# Binder side chains against the host range and adsorption protein

The target was the host range and adsorption protein.

Target sequence: MITLKKAGGIGRSLAILWAWERLEKPDDFDDWTEWANHVDRIMDDSELDERLVLSNGEPIGYIAYDFGECIHRIGTIMNISMMVMKPGHKMTREVWSAIRERAVHESCSWVARGQHLPGGHMKTIYTEV

Starting binder sequence: VKFLKNLMDGVDKDDLDMYIGNLDYAIPKVEKLKKQNKKSADEAIEIIKENKEKIRKLKEENQ

A model of the two together, with the target as the first chain:
């Protein structure tokens, strides 16, 4: 059973550690705490709804999101600003279903998330709910 | 290690066992980071252990 529960300070800190573990680092990159503090400041300033992804009560991931609209789509968009899975876990259909259910509960028509592309590019993926 | 200063924010008393497990999970992950910055890792571990004890005390008070 996948559920989304308010992350709190401990949940955000877990997500930051998970994200650091999953990053591919250059050899000369060595200050994990500056990156972690940067993420923390952004989340404090962004007023996002932060949730742990729980599998039978066990934390397996984290999402942070807010709501908006854009000129290209009709309806409210759930904008996922940060999404990270605990190492060893993947974004499964069940996890995605729980996110979509949250979006439906908030009367959203779309979920938007970023996808990193080669060459430092980024695209936004929109999924109809 | 500023990102750890607010660990007690949003603590839900129904989830105290989960929080203890989360902090226990974090300790060995942070210990691996000593290779990059020992001082920051040691400080982080101290903060995590302090907050784990705060959660443990809340658990005792709620029983």
């Amino acid at each position: 059973m996948i559920t989304l529960k308010k992350a709190g300070g401990i949940g955000r800190s877990l997500a930051i550690l998970w994200a650091w573990e999953r990053l591919e680092k250059p050899d000369d990159f060595d200050d994990w705490t500056e990156w972690a503090n940067h993420v923390d400041r952004i989340m404090d300033d962004s007023e996002l709804d932060e949730r742990l992804v729980l599998s039978n009560g066990e934390p397996i991931g984290y999402i942070a999101y807010d709501f908006g609209e854009c000129i290209h789509r009709i309806g409210t968009i759930m904008n996922i600003s940060m999404m990270v899975m605990k190492p060893g876990h993947k974004m499964t259909r069940e996890v995605w279903s729980a996110i979509r259910e949250r979006a439906v509960h908030e009367s959203c028509s779309w979920v938007a998330r970023g996808q990193h592309l080669p060459g430092g590019h980024m695209k936004t993926i929109y999924t109809e709910v | 290690v500023k990102f750890l200063k607010n660990l007690m924010d949003g603590v839900d008393k129904d989830d105290l066992d989960m929080y203890i497990g989360n902090l226990d999970y974090a300790i060995p992950k942070v210990e691996k980071l000593k290779k990059q910055n020992k001082k920051s890792a040691d400080e982080a571990i101290e903060i995590i252990k302090e907050n784990k004890e705060k959660i443990r005390k809340l658990k005792e008070e709620n029983q």

Every complex structure and every effect on binding was computed rather than measured.

## The first helix and the N-terminal loop

Round 1 changed the binder from L to Y at position 4, N to D at 6, Y to P at 25 and L to I at 33, and predicted binding fell sharply. No reliable pose emerged. In the binder's first helix, Y25 had rested against target L14, W18 and K86 and hydrogen-bonded to W18. Proline removes that ring and tends to break helices, making it a plausible but unproven culprit.

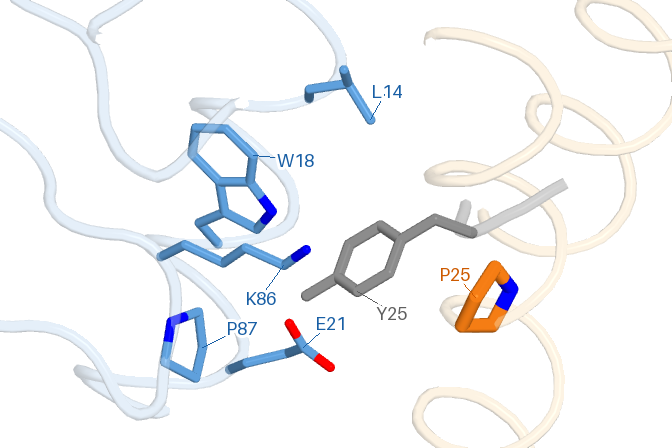
Y to P at position 25 with target L14, W18, E21, K86 and P87 (old side chain gray, new orange, target blue). The close-ups each come from a single predicted structure, whose polar contacts are dashed; a bond that most other predictions lack is treated as absent in the text.

With K to V at position 29, round 2 was predicted to underperform the incumbent, still the starting design. Binder K29 had formed a salt bridge with target E21. Valine touched target L17 instead, apparently too little compensation for the lost charge pair.

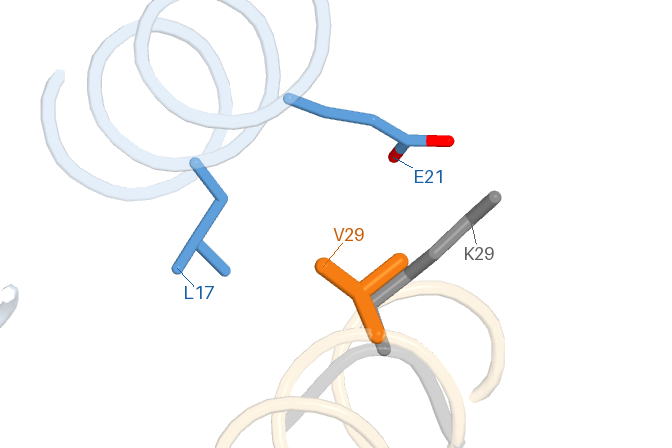
K to V at position 29 with target L17 and E21.

Round 3, combining N to K at position 6, D to Q at both 9 and 12, and D to G at 15, was likely a major setback. The binder could not be placed confidently. Its D15 had paired with target K5, and its D9 backbone had bonded to that of target G9. Losing three acidic groups may have unsettled this loop.

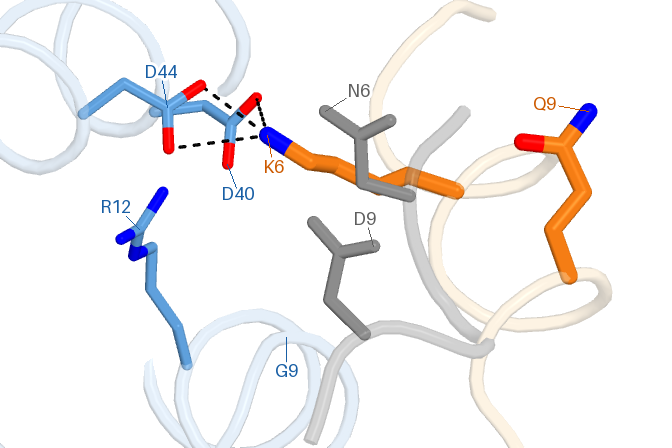
N to K at position 6 and D to Q at 9 with target G9, R12, D40 and D44.

For round 4, K to M at position 2, Y to F at 25, A to L at 26 and N to V at 37, the prediction read: strongly affinity-reducing. The pose was uncertain. Phenylalanine lacks the hydroxyl of binder Y25, which had hydrogen-bonded to target W18, but no single substitution could be blamed.

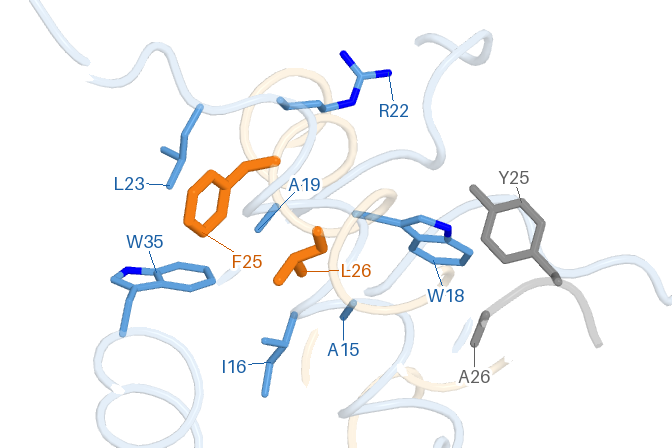
Y to F at position 25 and A to L at 26, overlaid on the earlier pose, with target residues including I16, W18 and A19.

When round 5 changed K to T at position 2, predicted binding stayed put. Threonine kept the backbone hydrogen bond to target N37 and added another bond to it. Exposed hydrogen bonds compete with water, which may explain the lack of benefit.

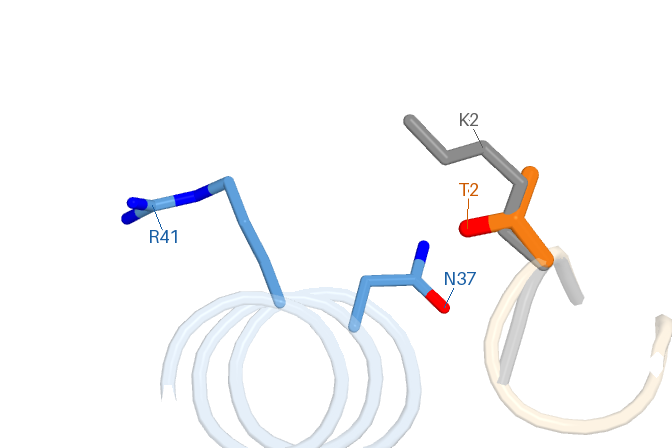
K to T at position 2 with target N37 and R41.

Carrying L to Q at position 4, D to T at 9, Y to M at 19 and L to Q at 23, round 6 was expected to trail the incumbent badly. It gave no dependable pose. Binder Y19 and L23 had both covered target I10, a hydrophobic side chain that polar glutamine probably suited poorly.

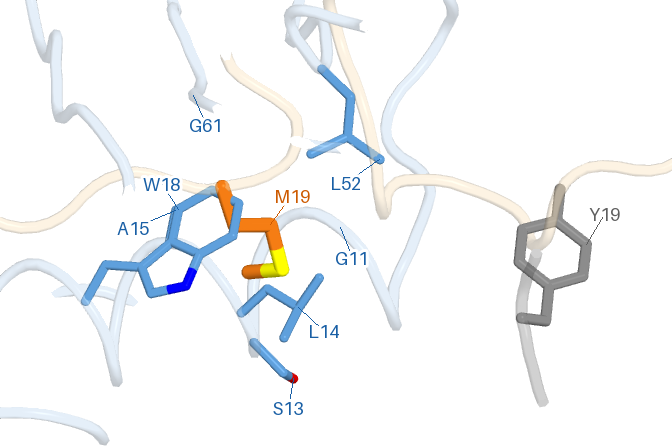
Y to M at position 19, overlaid on the earlier pose, with target residues including S13, L14 and W18.

## Around target S13, L17 and W32

In round 7, F to I at position 3 was likely a large setback. Binder F3 had nestled among target I16, W32, A36 and D40. Isoleucine retained the backbone bond to target N37 but reached only A36, suggesting that this design relied on the broad aromatic ring.

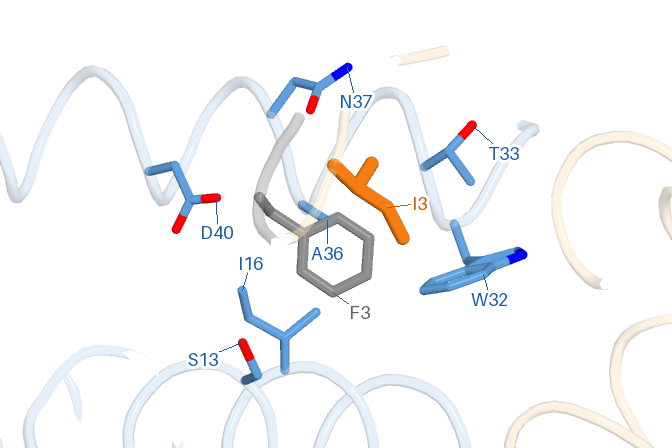
F to I at position 3 with target residues including I16, W32, A36 and D40.

For round 8, A to S at position 44, the computed verdict was affinity-neutral. Both side chains merely grazed target W32 from the binder's second helix, so the interface hardly changed.

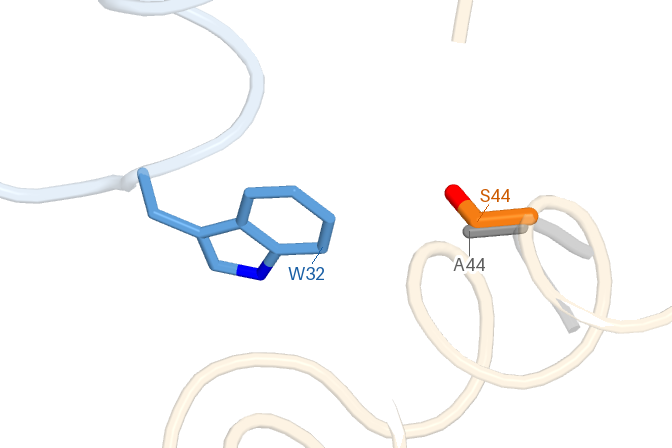
A to S at position 44 with target W32.

When round 9 changed A to M at position 26, predicted binding rose. Alanine, in the first helix, had scarcely reached target L17, whereas methionine lay against S13, L14 and L17. Its long, flexible, nonpolar side chain probably filled spare room between the helices. This design became the incumbent.

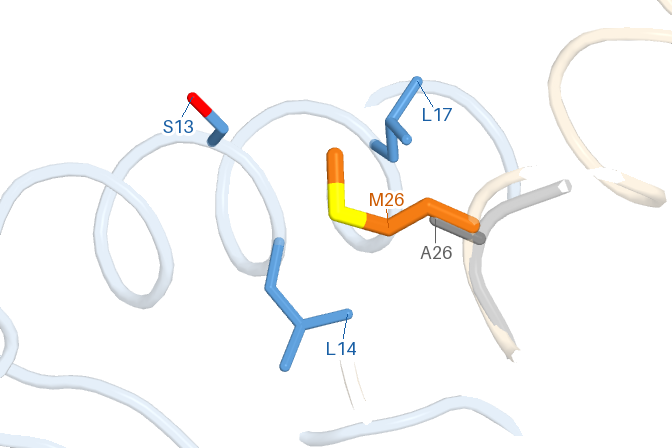
A to M at position 26 with target S13, L14 and L17.

With F to I at position 3 tried again, now alongside binder M26, round 10 was predicted to track the incumbent closely. Isoleucine gave up the phenylalanine's contacts and touched only target T33. Binder N6 gained a hydrogen bond to target D44, but binder K2 and Q36 lost contacts. These changes did not explain why the substitution was tolerated this time.

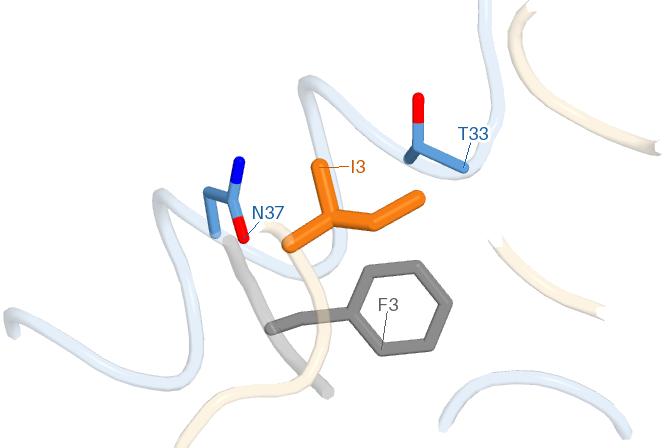
F to I at position 3, the old binder overlaid on the new pose, with target T33 and N37.

Round 11, L to M at position 33, was likely a wash. Methionine kept target W32 and added W20, while binder K5 gained salt bridges to target D40 and D44. The extra contacts brought no clear advantage, and the substitution was not kept.

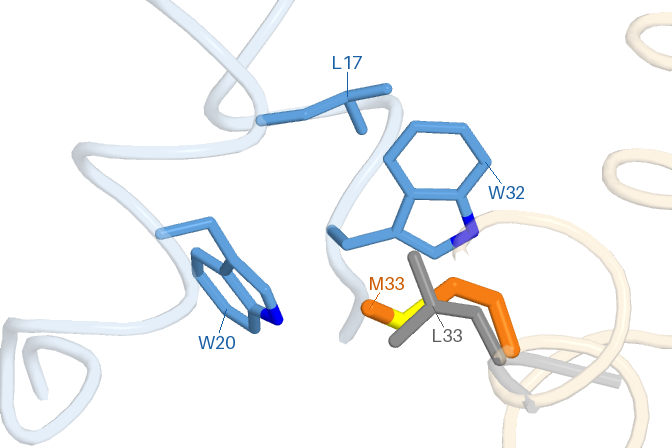
L to M at position 33 with target L17, W20 and W32.

## The loop and helix along target I10 and I16

Round 12, with V to A at position 1, F to Y at 3, G to K at 10 and A to E at 41, was modelled as strongly affinity-reducing. No trustworthy pose remained. Binder F3 had sat against target I16, W32 and A36, where an added hydroxyl might fit poorly, although replacing the flexible loop glycine could also have mattered.

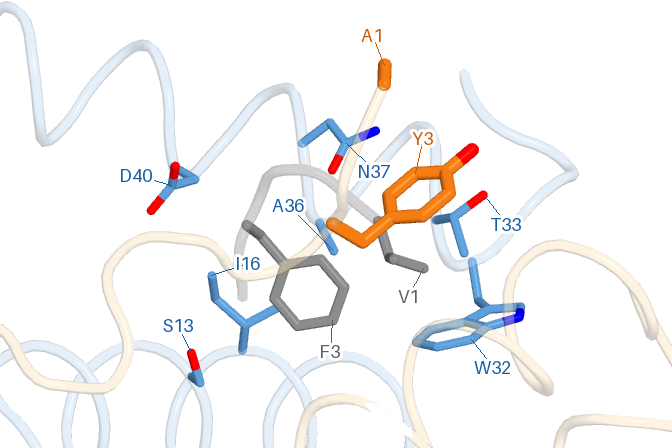
F to Y at position 3 and V to A at 1, overlaid on the earlier pose, with target residues including I16, W32 and T33.

When round 13 changed F to L at position 3, L to N at 7, D to S at 9 and L to F at 23, predicted binding dropped steeply. The pose shifted. Binder L3 only brushed target N37, N7 left target I10, and S9 lacked the backbone bond to target G9. Binder F23 spread across target I10, S13, L14 and L17, apparently without offsetting those losses.

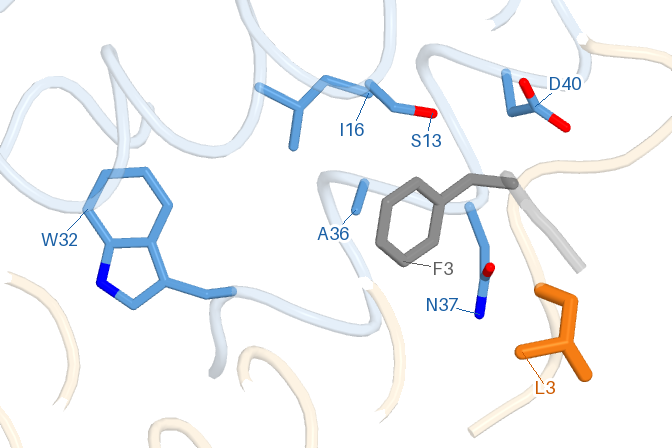
F to L at position 3 with target residues including I16, W32, A36 and N37.

With F to W at position 3, Y to I at 19, N to Q at 22 and Y to T at 25, round 14 was expected to underperform the incumbent. Tryptophan preserved the backbone bonds to target S13 and N37 and reached L17, but lost W32 and D40. Binder I19 still met target I10, while Q22 traded it for target P59. Binder T25 made no lasting contact, so the missing tyrosine may have contributed.

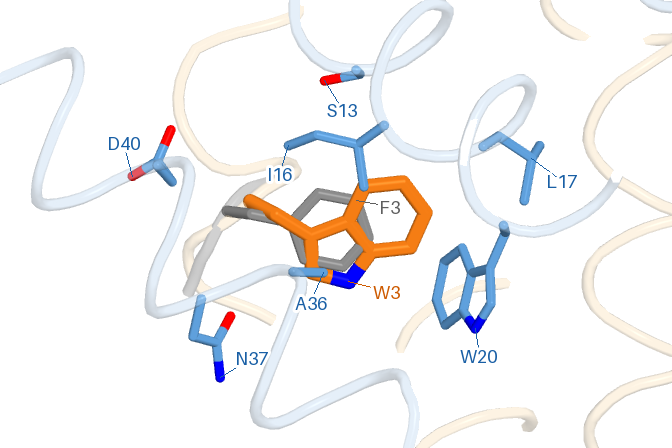
F to W at position 3 with target residues including S13, I16, L17 and A36.

## The charged edges and the surroundings of target W32

Round 15, combining N to R at position 6, Y to E at 19, V to I at 30 and S to G at 40, was likely an improvement. Binder R6 formed a salt bridge with target D44, which asparagine had only skimmed. Binder E19 still met target I10, I30 kept target L17 and W32, and G40 had less contact with target T33. The salt bridge to target K5 passed from binder D15 to D12. The arginine's charge or a snugger isoleucine could explain the gain, but neither was tested alone. All four substitutions entered the incumbent.

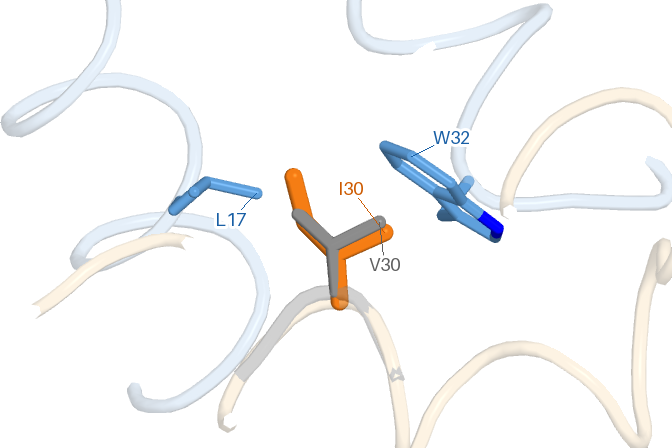
V to I at position 30 with target L17 and W32.

For round 16, E to D at position 19, I to L at 30, Q to F at 36 and N to D at 37, the prediction read: affinity-reducing. Binder positions 19 and 30 kept their partners, but F36 largely slipped off target W32. Binder D37 retained the hydrogen bond to target T33 while placing a negative charge near target D31, a probable source of repulsion.

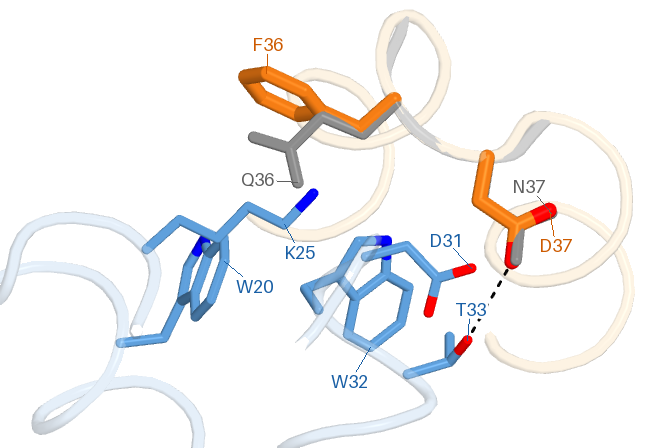
N to D at position 37 and Q to F at 36 with target residues including D31, W32 and T33.

Once round 17 changed F to L at position 3, L to R at 4, E to D at 19 and L to A at 23, predicted binding plunged. The binder found no convincing placement. Side chains facing target I16 and I10 had shrunk together, possibly leaving too little hydrophobic cover.

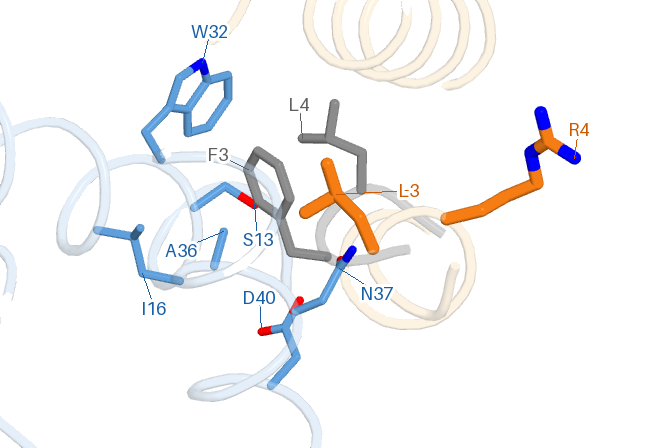
F to L at position 3 and L to R at 4, overlaid on the earlier pose, with target residues including S13, I16 and W32.

With L to I at position 7, D to E at 15, M to Q at 18 and L to K at 33, round 18 was predicted to fall far behind the incumbent. The binder moved, and none of the new side chains held a contact. Binder M18 had covered target L54 and P59, and binder L33 target W20 and W32. Polar replacements probably suited these nonpolar patches poorly.

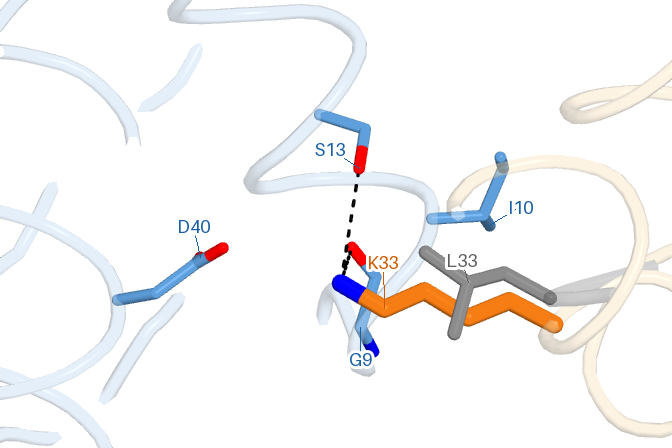
L to K at position 33, the old binder overlaid on the new pose, with target G9, I10, S13 and D40.

In round 19, N to T at position 37 was likely a severe setback. In the loop between the binder's helices, threonine touched target D31 and W32 but lost asparagine's hydrogen bond to target T33. Binder F3 also lost its backbone bond to target S13, and binder Q36 exchanged target W32 for W20. The branched side chain may have altered how the binder sat.

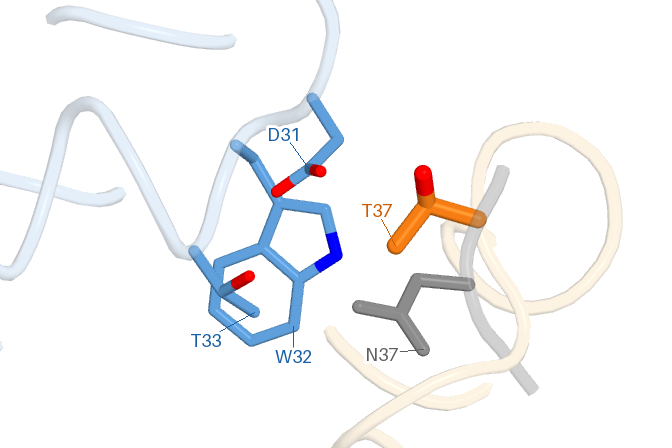
N to T at position 37 with target D31, W32 and T33.

## The whole interface

The best design by prediction came from round 15. It carried N to R at position 6, Y to E at 19, A to M at 26, V to I at 30 and S to G at 40.

Final binder sequence: VKFLKRLMDGVDKDDLDMEIGNLDYMIPKIEKLKKQNKKGADEAIEIIKENKEKIRKLKEENQ

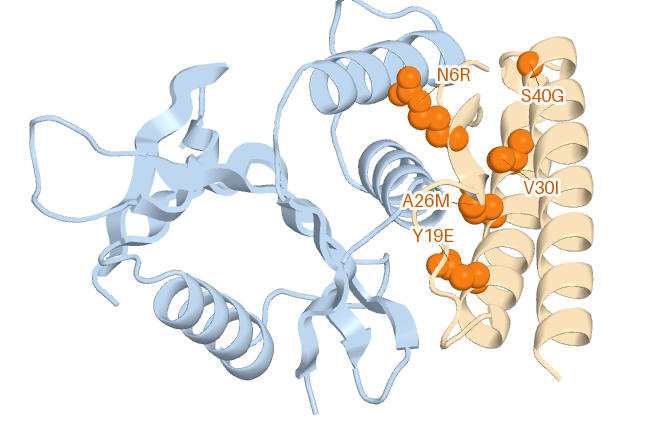
The final complex, with the target pale blue, the binder pale orange and side chains that differ from the start as orange spheres.

The predictions favored a largely nonpolar helix face on the binder. Methionine at position 26, against target S13, L14 and L17, was the only substitution to help on its own. Around it, binder M18 covered target L54 and P59, L23 joined the loop's L7 on target I10, Y25 engaged target W18, and I30 and L33 met target W32. Support for these came mostly from contacts and combined substitutions. Phenylalanine was the safest choice at position 3, although isoleucine was tolerated in one background.

At the edges, the predictions favored lysine at position 29 opposite target E21, asparagine at 37 beside target T33 and, less certainly, arginine at 6 opposite target D44. They argued against valine at 29 and threonine at 37 and, more tentatively, against proline in the first helix, an acid beside target D31, and small or polar replacements at positions 18, 23, 25 and 33.